User: The target is a methylated-DNA-protein-cysteine methyltransferase related protein from Gammaproteobacteria.

Target sequence: MMASQEFTEKTWAVVASVPPGRVMAYGQVAKMAGFAGYARQVGAVLKAMPEETTLPWHRIVNASGGLSFPVGSEAYTRQRERLEREGVIFSANKIPKSLFWQPLF

Starting nanobody binder, numbered sequentially like the target: QVQLVESGGGSVQAGGSLRLSCAASGNISSFLVMGWFRQGPGKEREGVASILTAVGETYYTDSVKGRFTISQDNAKNTIYLQMNSLKPEDTAMYFCAGLRPRLSPTQPNSGEYYWGRGTQVTVSS

The two are predicted to dock like this:
């Protein structure tokens, strides 16, 4: 109960803070939320969001810079297109570390 | 509502030091991240330093690394910015900010940080 609701609200706030053109790793989201090591649980929160969400879940990616969907899948393509519209550049299906958002900037 | 109040600004010669304080009216552990931003004359506001309040991990913009140190004192509900080796280009209004948990995934994205009113730092050559 406490971890589920508290974690969810903190995760939402961290995700909302990621600006267009930048991304953040699931593990960094969890750490900023105060729950280091909960990267999979961040993914679960993002998957459970309603369709009308205002949260930029598309800006949350793997630490490698890869997306969580298979290359070529519909979901991969949708997320990549949203990121590209925001100015994110992919190299070999990965987002460069220079585009990873720090909790300051 | 939690309020953030900065203090410690002032005028100093280049090479000098200042320590800024940001006191929260509530518990600073309710913020996920706290930090300092600054806005110089005719410039965009920029991030300076931040701290993850639960774990104490810190981040700095490149231009202040090695010169500025952010810290927190939970007993005093305060974060600090120790500014050493100050340069004229550090002249700015300095703002304290904090990120709080969000109650809904569908609320408008209108800015995630709570902001103080700022404190002026002037560094003369």
């Amino acid at each position: 109960m406490m971890a589920s609701q508290e974690f969810t609200e903190k995760t939402w706030a961290v995700v909302a803070s990621v600006p267009p053109g930048r991304v953040m790793a699931y593990g960094q989201v969890a750490k900023m939320a105060g729950f280091a090591g909960y990267a999979r649980q961040v993914g679960a929160v993002l998957k459970a969001m309603p369709e009308e969400t205002t949260l930029p879940w598309h800006r949350i990616v793997n630490a490698s810079g890869g997306l969580s969907f298979p290359v070529g899948s519909e979901a991969y393509t949708r997320q990549r297109e949203r990121l590209e519209r925001e100015g994110v550049i992919f190299s070999a299906n990965k987002i460069p570390k220079s585009l990873f958002w720090q909790p300051l900037f | 509502q939690v309020q953030l109040v900065e203090s410690g600004g002032g005028s100093v010669q280049a090479g000098g030091s200042l320590r800024l304080s940001c006191a929260a009216s509530g518990n600073i552990s309710s913020f996920l991240v706290m930090g300092w931003f600054r806005q110089g004359p005719g410039k965009e506001r920029e991030g300076v330093a931040s701290i993850l309040t639960a774990v104490g991990e810190t981040y700095y913009t490149d231009s202040v690394k090695g010169r500025f140190t952010i810290s927190q004192d939970n007993a005093k509900n305060t974060i600090y910015l120790q500014m050493n080796s100050l340069k004229p280009e550090d002249t700015a209004m300095y703002f304290c900010a904090g990120l709080r948990p969000r109650l809904s995934p569908t609320q408008p994205n209108s800015g995630e940080y709570y902001w103080g009113r700022g404190t002026q730092v002037t560094v003369s050559s």

Expert: The structures and binding effects here may be plausible, but all are computed rather than measured.

User: The binder's Leu52, in CDR2, rests against target Lys31, Met32 and Pro103. What does Leu52Tyr do?

Expert: It is expected to hurt badly. No reliable binding arrangement emerges, perhaps because the rigid, hydroxyl-tipped ring fits poorly where leucine sat.

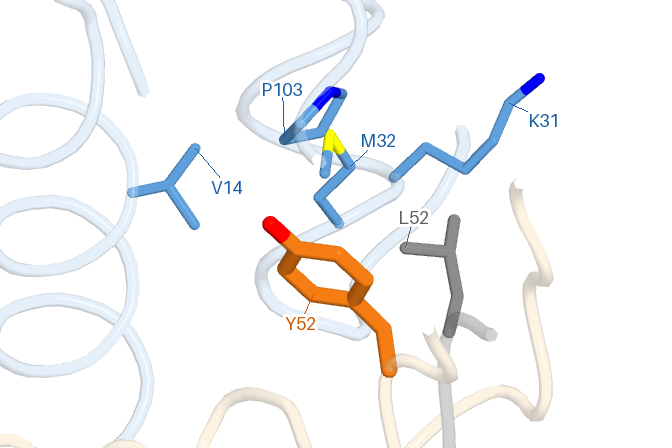
Leu52Tyr beside target Val14, Lys31, Met32 and Pro103, with the old side chain gray, the new one orange and target residues blue. Only one of the repeated predictions is pictured each time, with dashes for its possible hydrogen bonds; the text goes by what most predictions agree on, which may be fewer bonds.

User: What about Arg100Gly/Thr106Gln in CDR3? Arg100 grazes target Ala13, and Thr106 lies against target Glu52.

Expert: The pair ranks worse. Neither new residue keeps a consistent contact, and binder Arg102 loses its backbone hydrogen bond to target Glu9. Glycine may loosen the loop, but either substitution could be responsible.

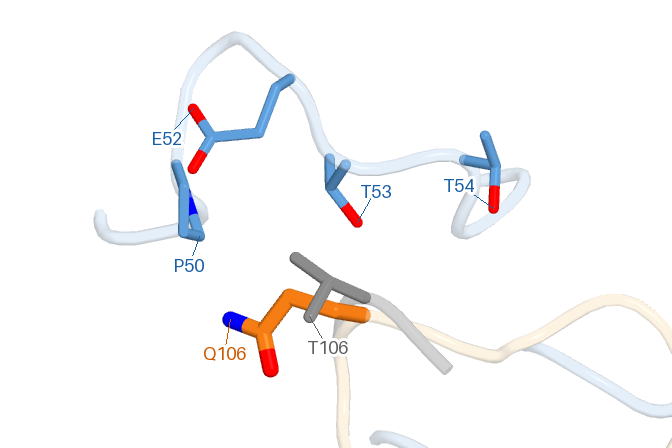
Thr106Gln with target Pro50, Glu52, Thr53 and Thr54.

User: Ser50 in CDR2 touches target Leu104. How does Ser50Ile fare?

Expert: It comes out behind in the prediction. Isoleucine contacts both Pro103 and Leu104 of the target, but binder Leu52 and Tyr59 lose Pro103, and Tyr59 loses its hydrogen bond to target Gln28. The branched side chain probably crowds its neighbours.

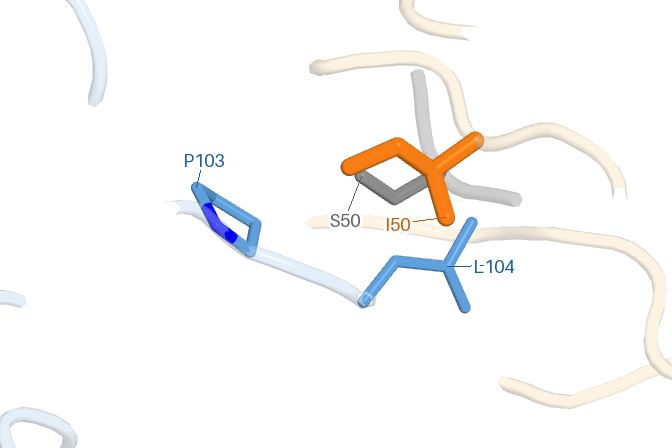
Ser50Ile with target Pro103 and Leu104.

User: And Leu52Asp/Thr106Ser, changing the residues that meet the target's Met32 patch and Glu52, respectively?

Expert: This design ranks much worse, and the prediction cannot place it reliably. Burying a charge against methionine and proline is a likely cost, though the serine's share is unknown.

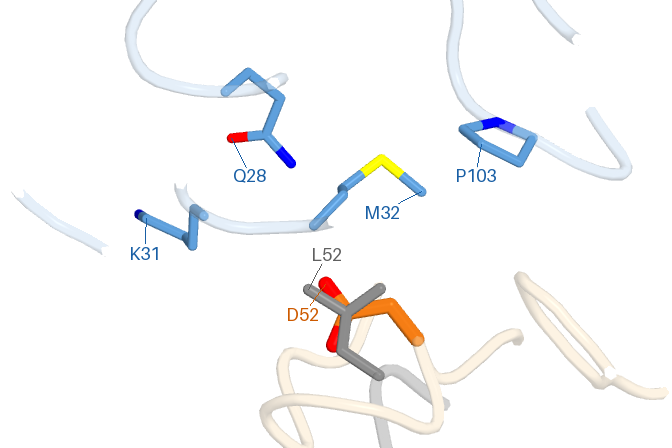
Leu52Asp with target Gln28, Lys31, Met32 and Pro103.

User: Ala54 in CDR2 only brushes target Gly34. What happens with Ala54His?

Expert: It ranks about level, so the starting sequence remains the working design. Histidine just skims target Lys10, suggesting a rim position with room to spare and little to gain.

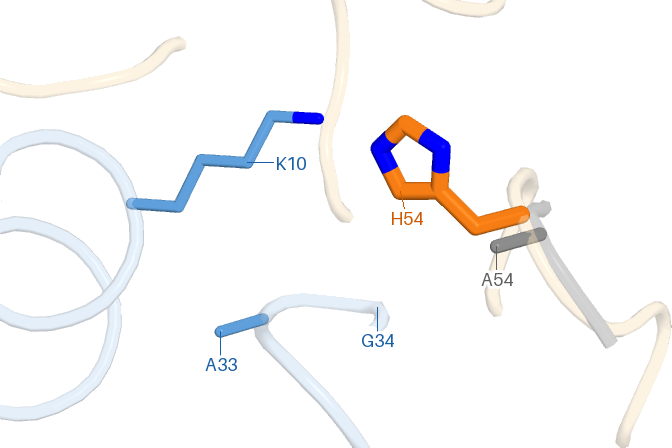
Ala54His with target Lys10, Ala33 and Gly34.

User: Leu99 in CDR3 sits against target Ser17. What about Leu99Val?

Expert: That is expected to hurt a great deal, and no dependable complex is predicted. Valine is shorter and branches next to the backbone, so it may lose both leucine's reach and its support of the loop.

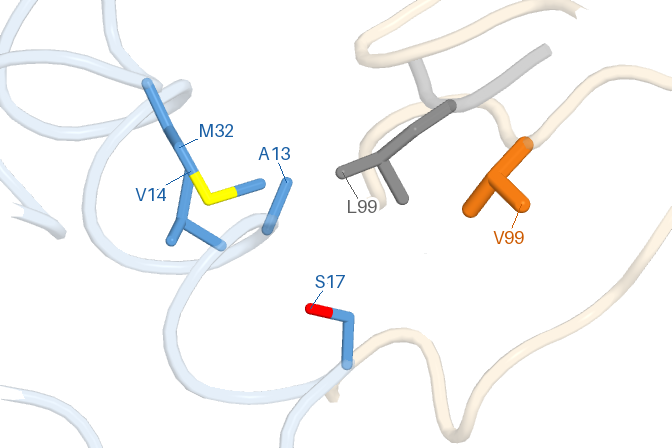
Leu99Val with target Ala13, Val14, Ser17 and Met32.

User: What does Leu52Trp do at the spot facing target Lys31, Met32 and Pro103?

Expert: It ranks worse. Tryptophan keeps Met32 and Pro103 and reaches target Trp101, but leaves Lys31. The binder settles differently, losing the bond from its Tyr59 to target Gln28. Together with the tyrosine and aspartate designs, this suggests a site suited to a medium-sized aliphatic side chain.

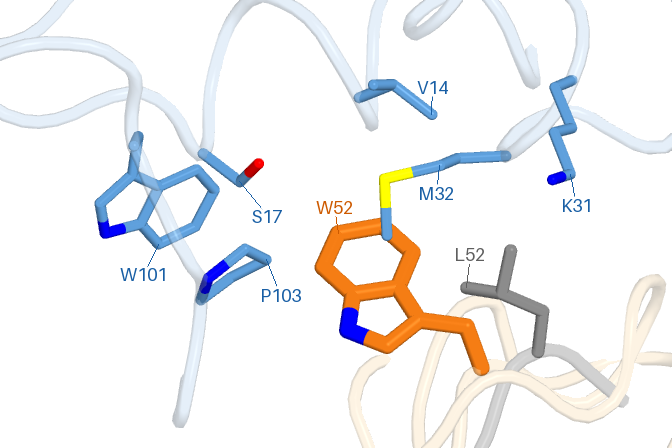
Leu52Trp with target Val14, Ser17, Lys31, Met32, Trp101 and Pro103.

User: Val55 in CDR2 has no consistent contact with the target. How does Val55Ser fare?

Expert: It comes out ahead in the prediction and becomes the working design. Serine makes no lasting contact either, so the interface does not explain the gain. A small polar residue may simply suit this part of the loop.

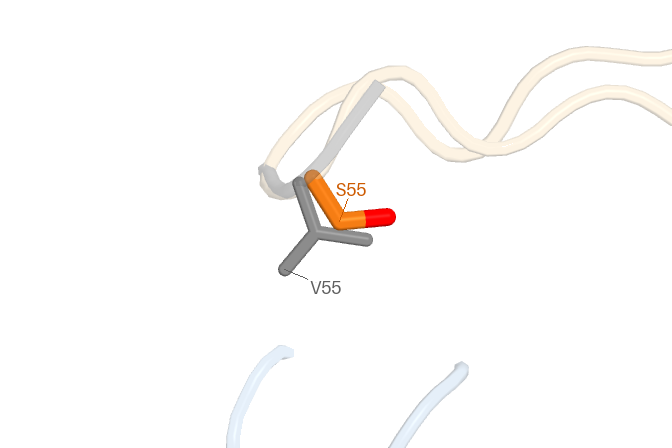
Val55Ser, with no target residue close enough to be drawn.

User: What about Tyr59His/Arg102Tyr? Tyr59 in CDR2 bonds to target Gln28 and touches Pro103. Arg102 in CDR3 hydrogen-bonds to target Glu9 and Thr54 and lies along Trp12, Ala13, Ala16 and Leu55.

Expert: The combination is expected to hurt. The binder repositions, with histidine meeting target Phe105, and tyrosine meeting target Ala16 and Ser17, including a backbone hydrogen bond to the latter. These apparently fail to replace the old contacts, though the two effects cannot be separated.

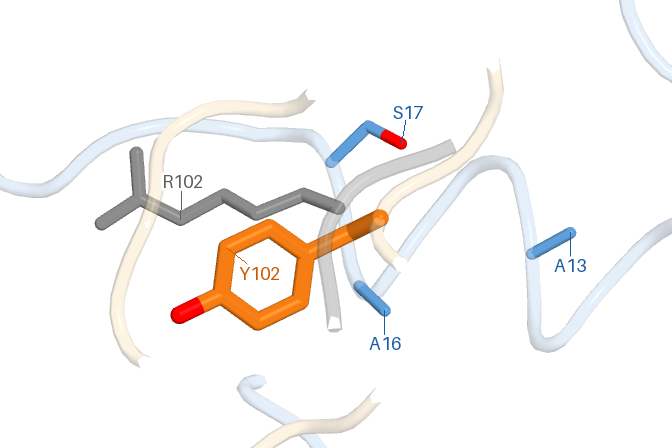
Arg102Tyr with target Ala13, Ala16 and Ser17, the old binder overlaid on the new pose.

User: Ser104 in CDR3 lightly touches target Trp12. What does Ser104Asn do?

Expert: It falls far behind in the prediction. Asparagine holds no contact, binder Arg102 loses its backbone bond to target Glu9, and binder Pro105 leaves target Pro50. Serine may be helping to shape the loop.

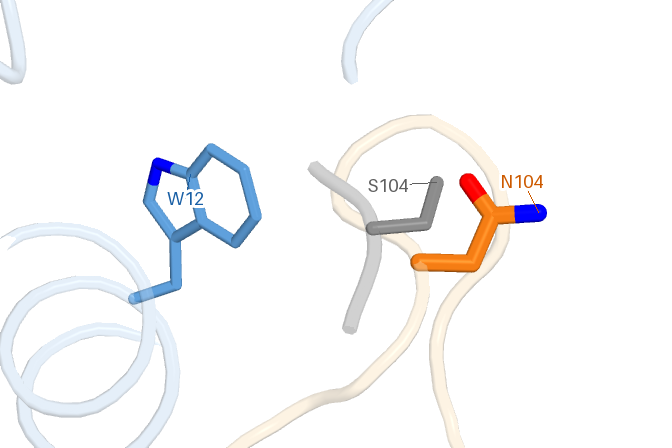
Ser104Asn with target Trp12.

User: And Arg102Val alone, given arginine's reach from target Glu9 across to Thr54 and Leu55?

Expert: It ranks worse. Valine keeps the backbone bond to target Glu9 and touches Trp12 and Ala13, but gives up Ala16, Leu55 and the hydrogen bond to Thr54. Arginine's length and polar tip probably bridge this surface in a way neither valine nor tyrosine reproduces.

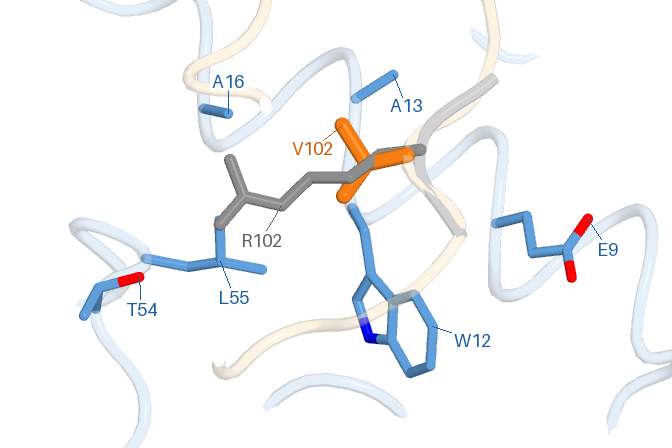
Arg102Val with target Glu9, Trp12, Ala13, Ala16, Thr54 and Leu55.

User: Tyr113 in CDR3 leans on target Phe105. What about Tyr113Trp?

Expert: The prediction puts it behind. Tryptophan contacts target Ser17 instead, and binder Asn109 loses its bond to the backbone of target Thr54. The larger ring may not fit beside Phe105.

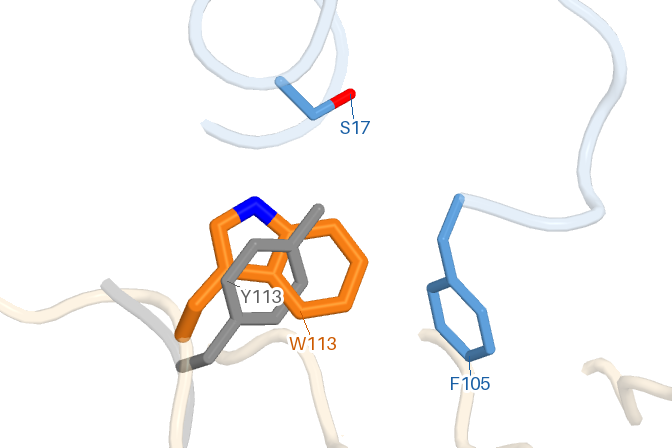
Tyr113Trp with target Ser17 and Phe105.

User: Val33 in CDR1 also touches target Phe105. How does Val33Leu fare?

Expert: It is expected to help, and it joins Val55Ser in the working design. Leucine keeps Phe105 and adds target Pro103. Binder Leu99 now meets Phe105 too, and framework Gly47 forms a backbone hydrogen bond with it. The extra carbon seems to seat the target's hydrophobic C-terminal tail more snugly.

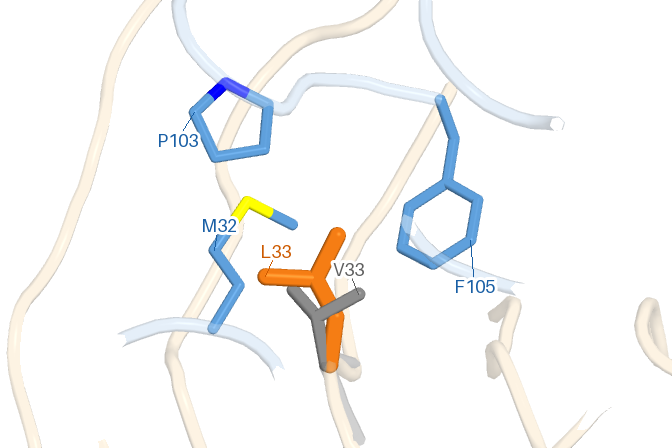
Val33Leu with target Met32, Pro103 and Phe105.

User: Ser110 in CDR3 makes no regular contact with the target. What happens with Ser110Leu?

Expert: It ranks far worse. Leucine finds no partner either, while binder Gly47 and Ala97 lose hold of target Phe105. The effect looks indirect, perhaps through a change in the loop's shape.

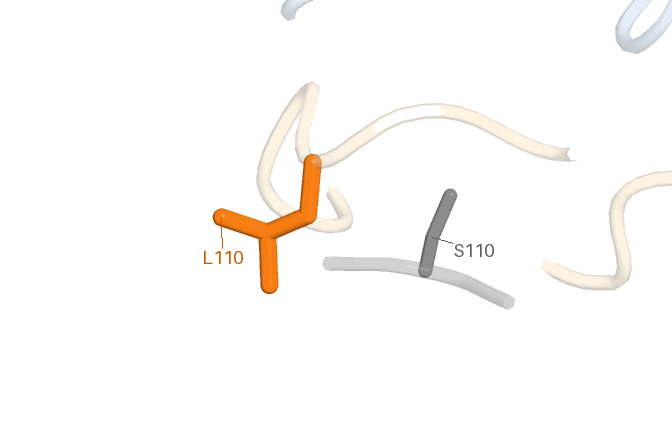
Ser110Leu, the old binder overlaid on the new pose, with no target residue near enough to be drawn.

User: What about Met34Ile/Pro105Val? Met34 in CDR1 grazes target Phe105. Pro105 in CDR3 touches target Trp12 and Pro50, with backbone hydrogen bonds to Thr53 and Thr54.

Expert: This is expected to hurt substantially. Isoleucine still only grazes Phe105, valine keeps just Trp12, and binder Arg102 loses target Glu9, Trp12 and Ala13. Removing proline's backbone constraint could explain it, but neither substitution is tested alone.

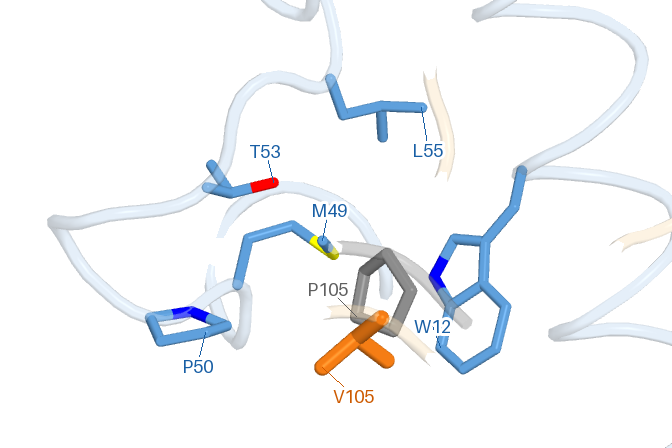
Pro105Val with target Trp12, Met49, Pro50, Thr53 and Leu55.

User: Pro101 in CDR3 lies against target Glu9 and Lys10. What does Pro101Gln do?

Expert: It comes out well behind in the prediction. Glutamine meets Ala16, farther along that target helix, and binder Arg102 loses target Glu9 and Trp12. Proline's rigid ring probably helps align the loop with the helix.

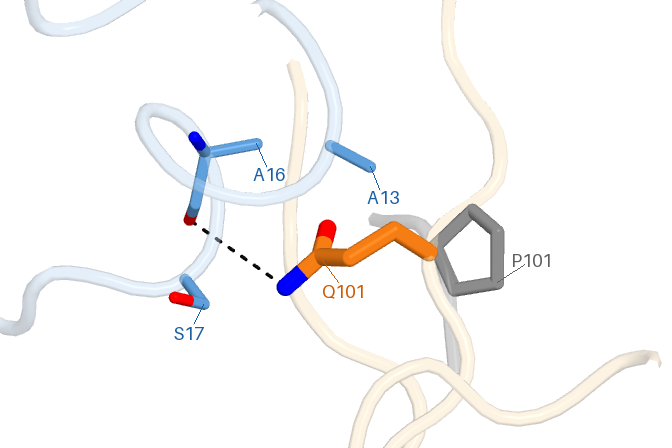
Pro101Gln with target Ala13, Ala16 and Ser17, the old binder overlaid on the new pose.

User: How about Ser110Leu/Gly111Ile? Neither of these CDR3 residues touches the target consistently in the working design.

Expert: The pair ranks better and is carried forward. Leu110 still has no regular partner, but Ile111 covers target Ala13, Ala16 and Ser17, whose small side chains leave room for a bulky hydrophobic group. Binder Leu33 and Leu52 add target Met32 and Lys31, respectively, while binder Pro101 and Arg102 let go of target Glu9. Since Ser110Leu alone ranks far worse, Gly111Ile makes the difference, although whether it needs the leucine is untested.

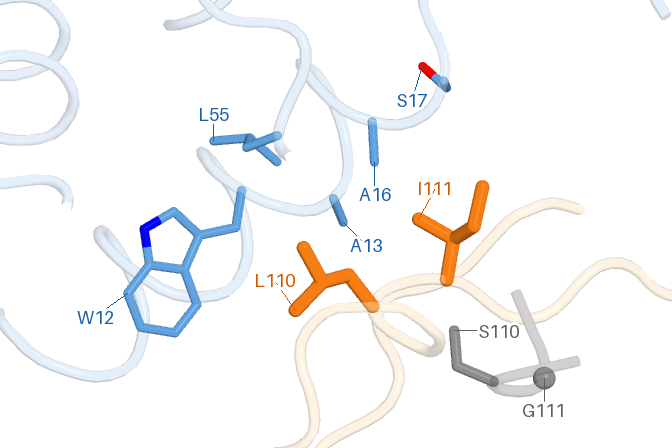
Ser110Leu/Gly111Ile with target Trp12, Ala13, Ala16, Ser17 and Leu55, the old binder overlaid on the new pose.

User: Which design is best overall?

Expert: The one carrying Val33Leu/Val55Ser/Ser110Leu/Gly111Ile ranks far better than the start, with a confidently predicted interface.

Its sequence is: QVQLVESGGGSVQAGGSLRLSCAASGNISSFLLMGWFRQGPGKEREGVASILTASGETYYTDSVKGRFTISQDNAKNTIYLQMNSLKPEDTAMYFCAGLRPRLSPTQPNLIEYYWGRGTQVTVSS

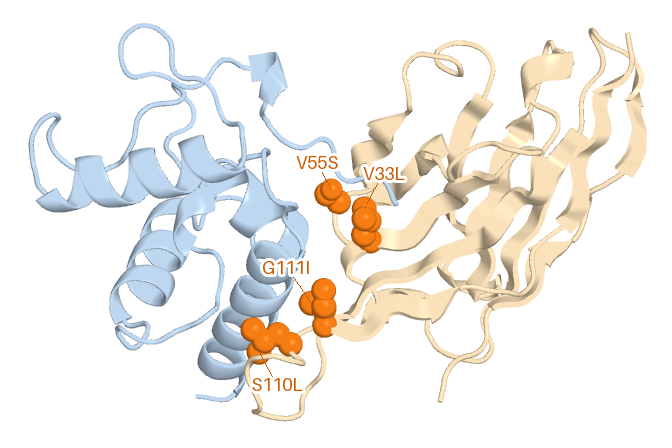
The whole final complex, with the target pale blue, the binder pale orange and the side chains that differ from the start as orange spheres.

User: What does this target want from a binder?

Expert: The predictions favor a hydrophobic cradle for target Phe105, formed by binder Leu33, Phe37, Ala97, Leu99 and Tyr113, with a backbone hydrogen bond from Gly47. They also favor aliphatic cover for the target's helices: binder Leu33 and Leu52 on Met32, Leu32 on Lys10 and Ala33, Pro101 on Ala13, and Ile111 across Ala13, Ala16 and Ser17.

Polar contacts complete the modelled interface. Binder Ser50 bonds to the backbone of target Pro103, binder Tyr59 bonds to target Gln28 while lying along the tail, and binder Glu57 forms a salt bridge with target Lys31. Away from the interface, serine is preferred to valine at binder position 55.

In the binder, the predictions argue against aromatic rings and probably a negative charge at 52, added bulk at 50 or 113, a shorter side chain at 99, and Leu110 without Ile111. They also favor keeping Pro101, Arg102, Ser104 and possibly Pro105, although those comparisons precede Ile111, and the latter three are no longer among the final design's main contacts.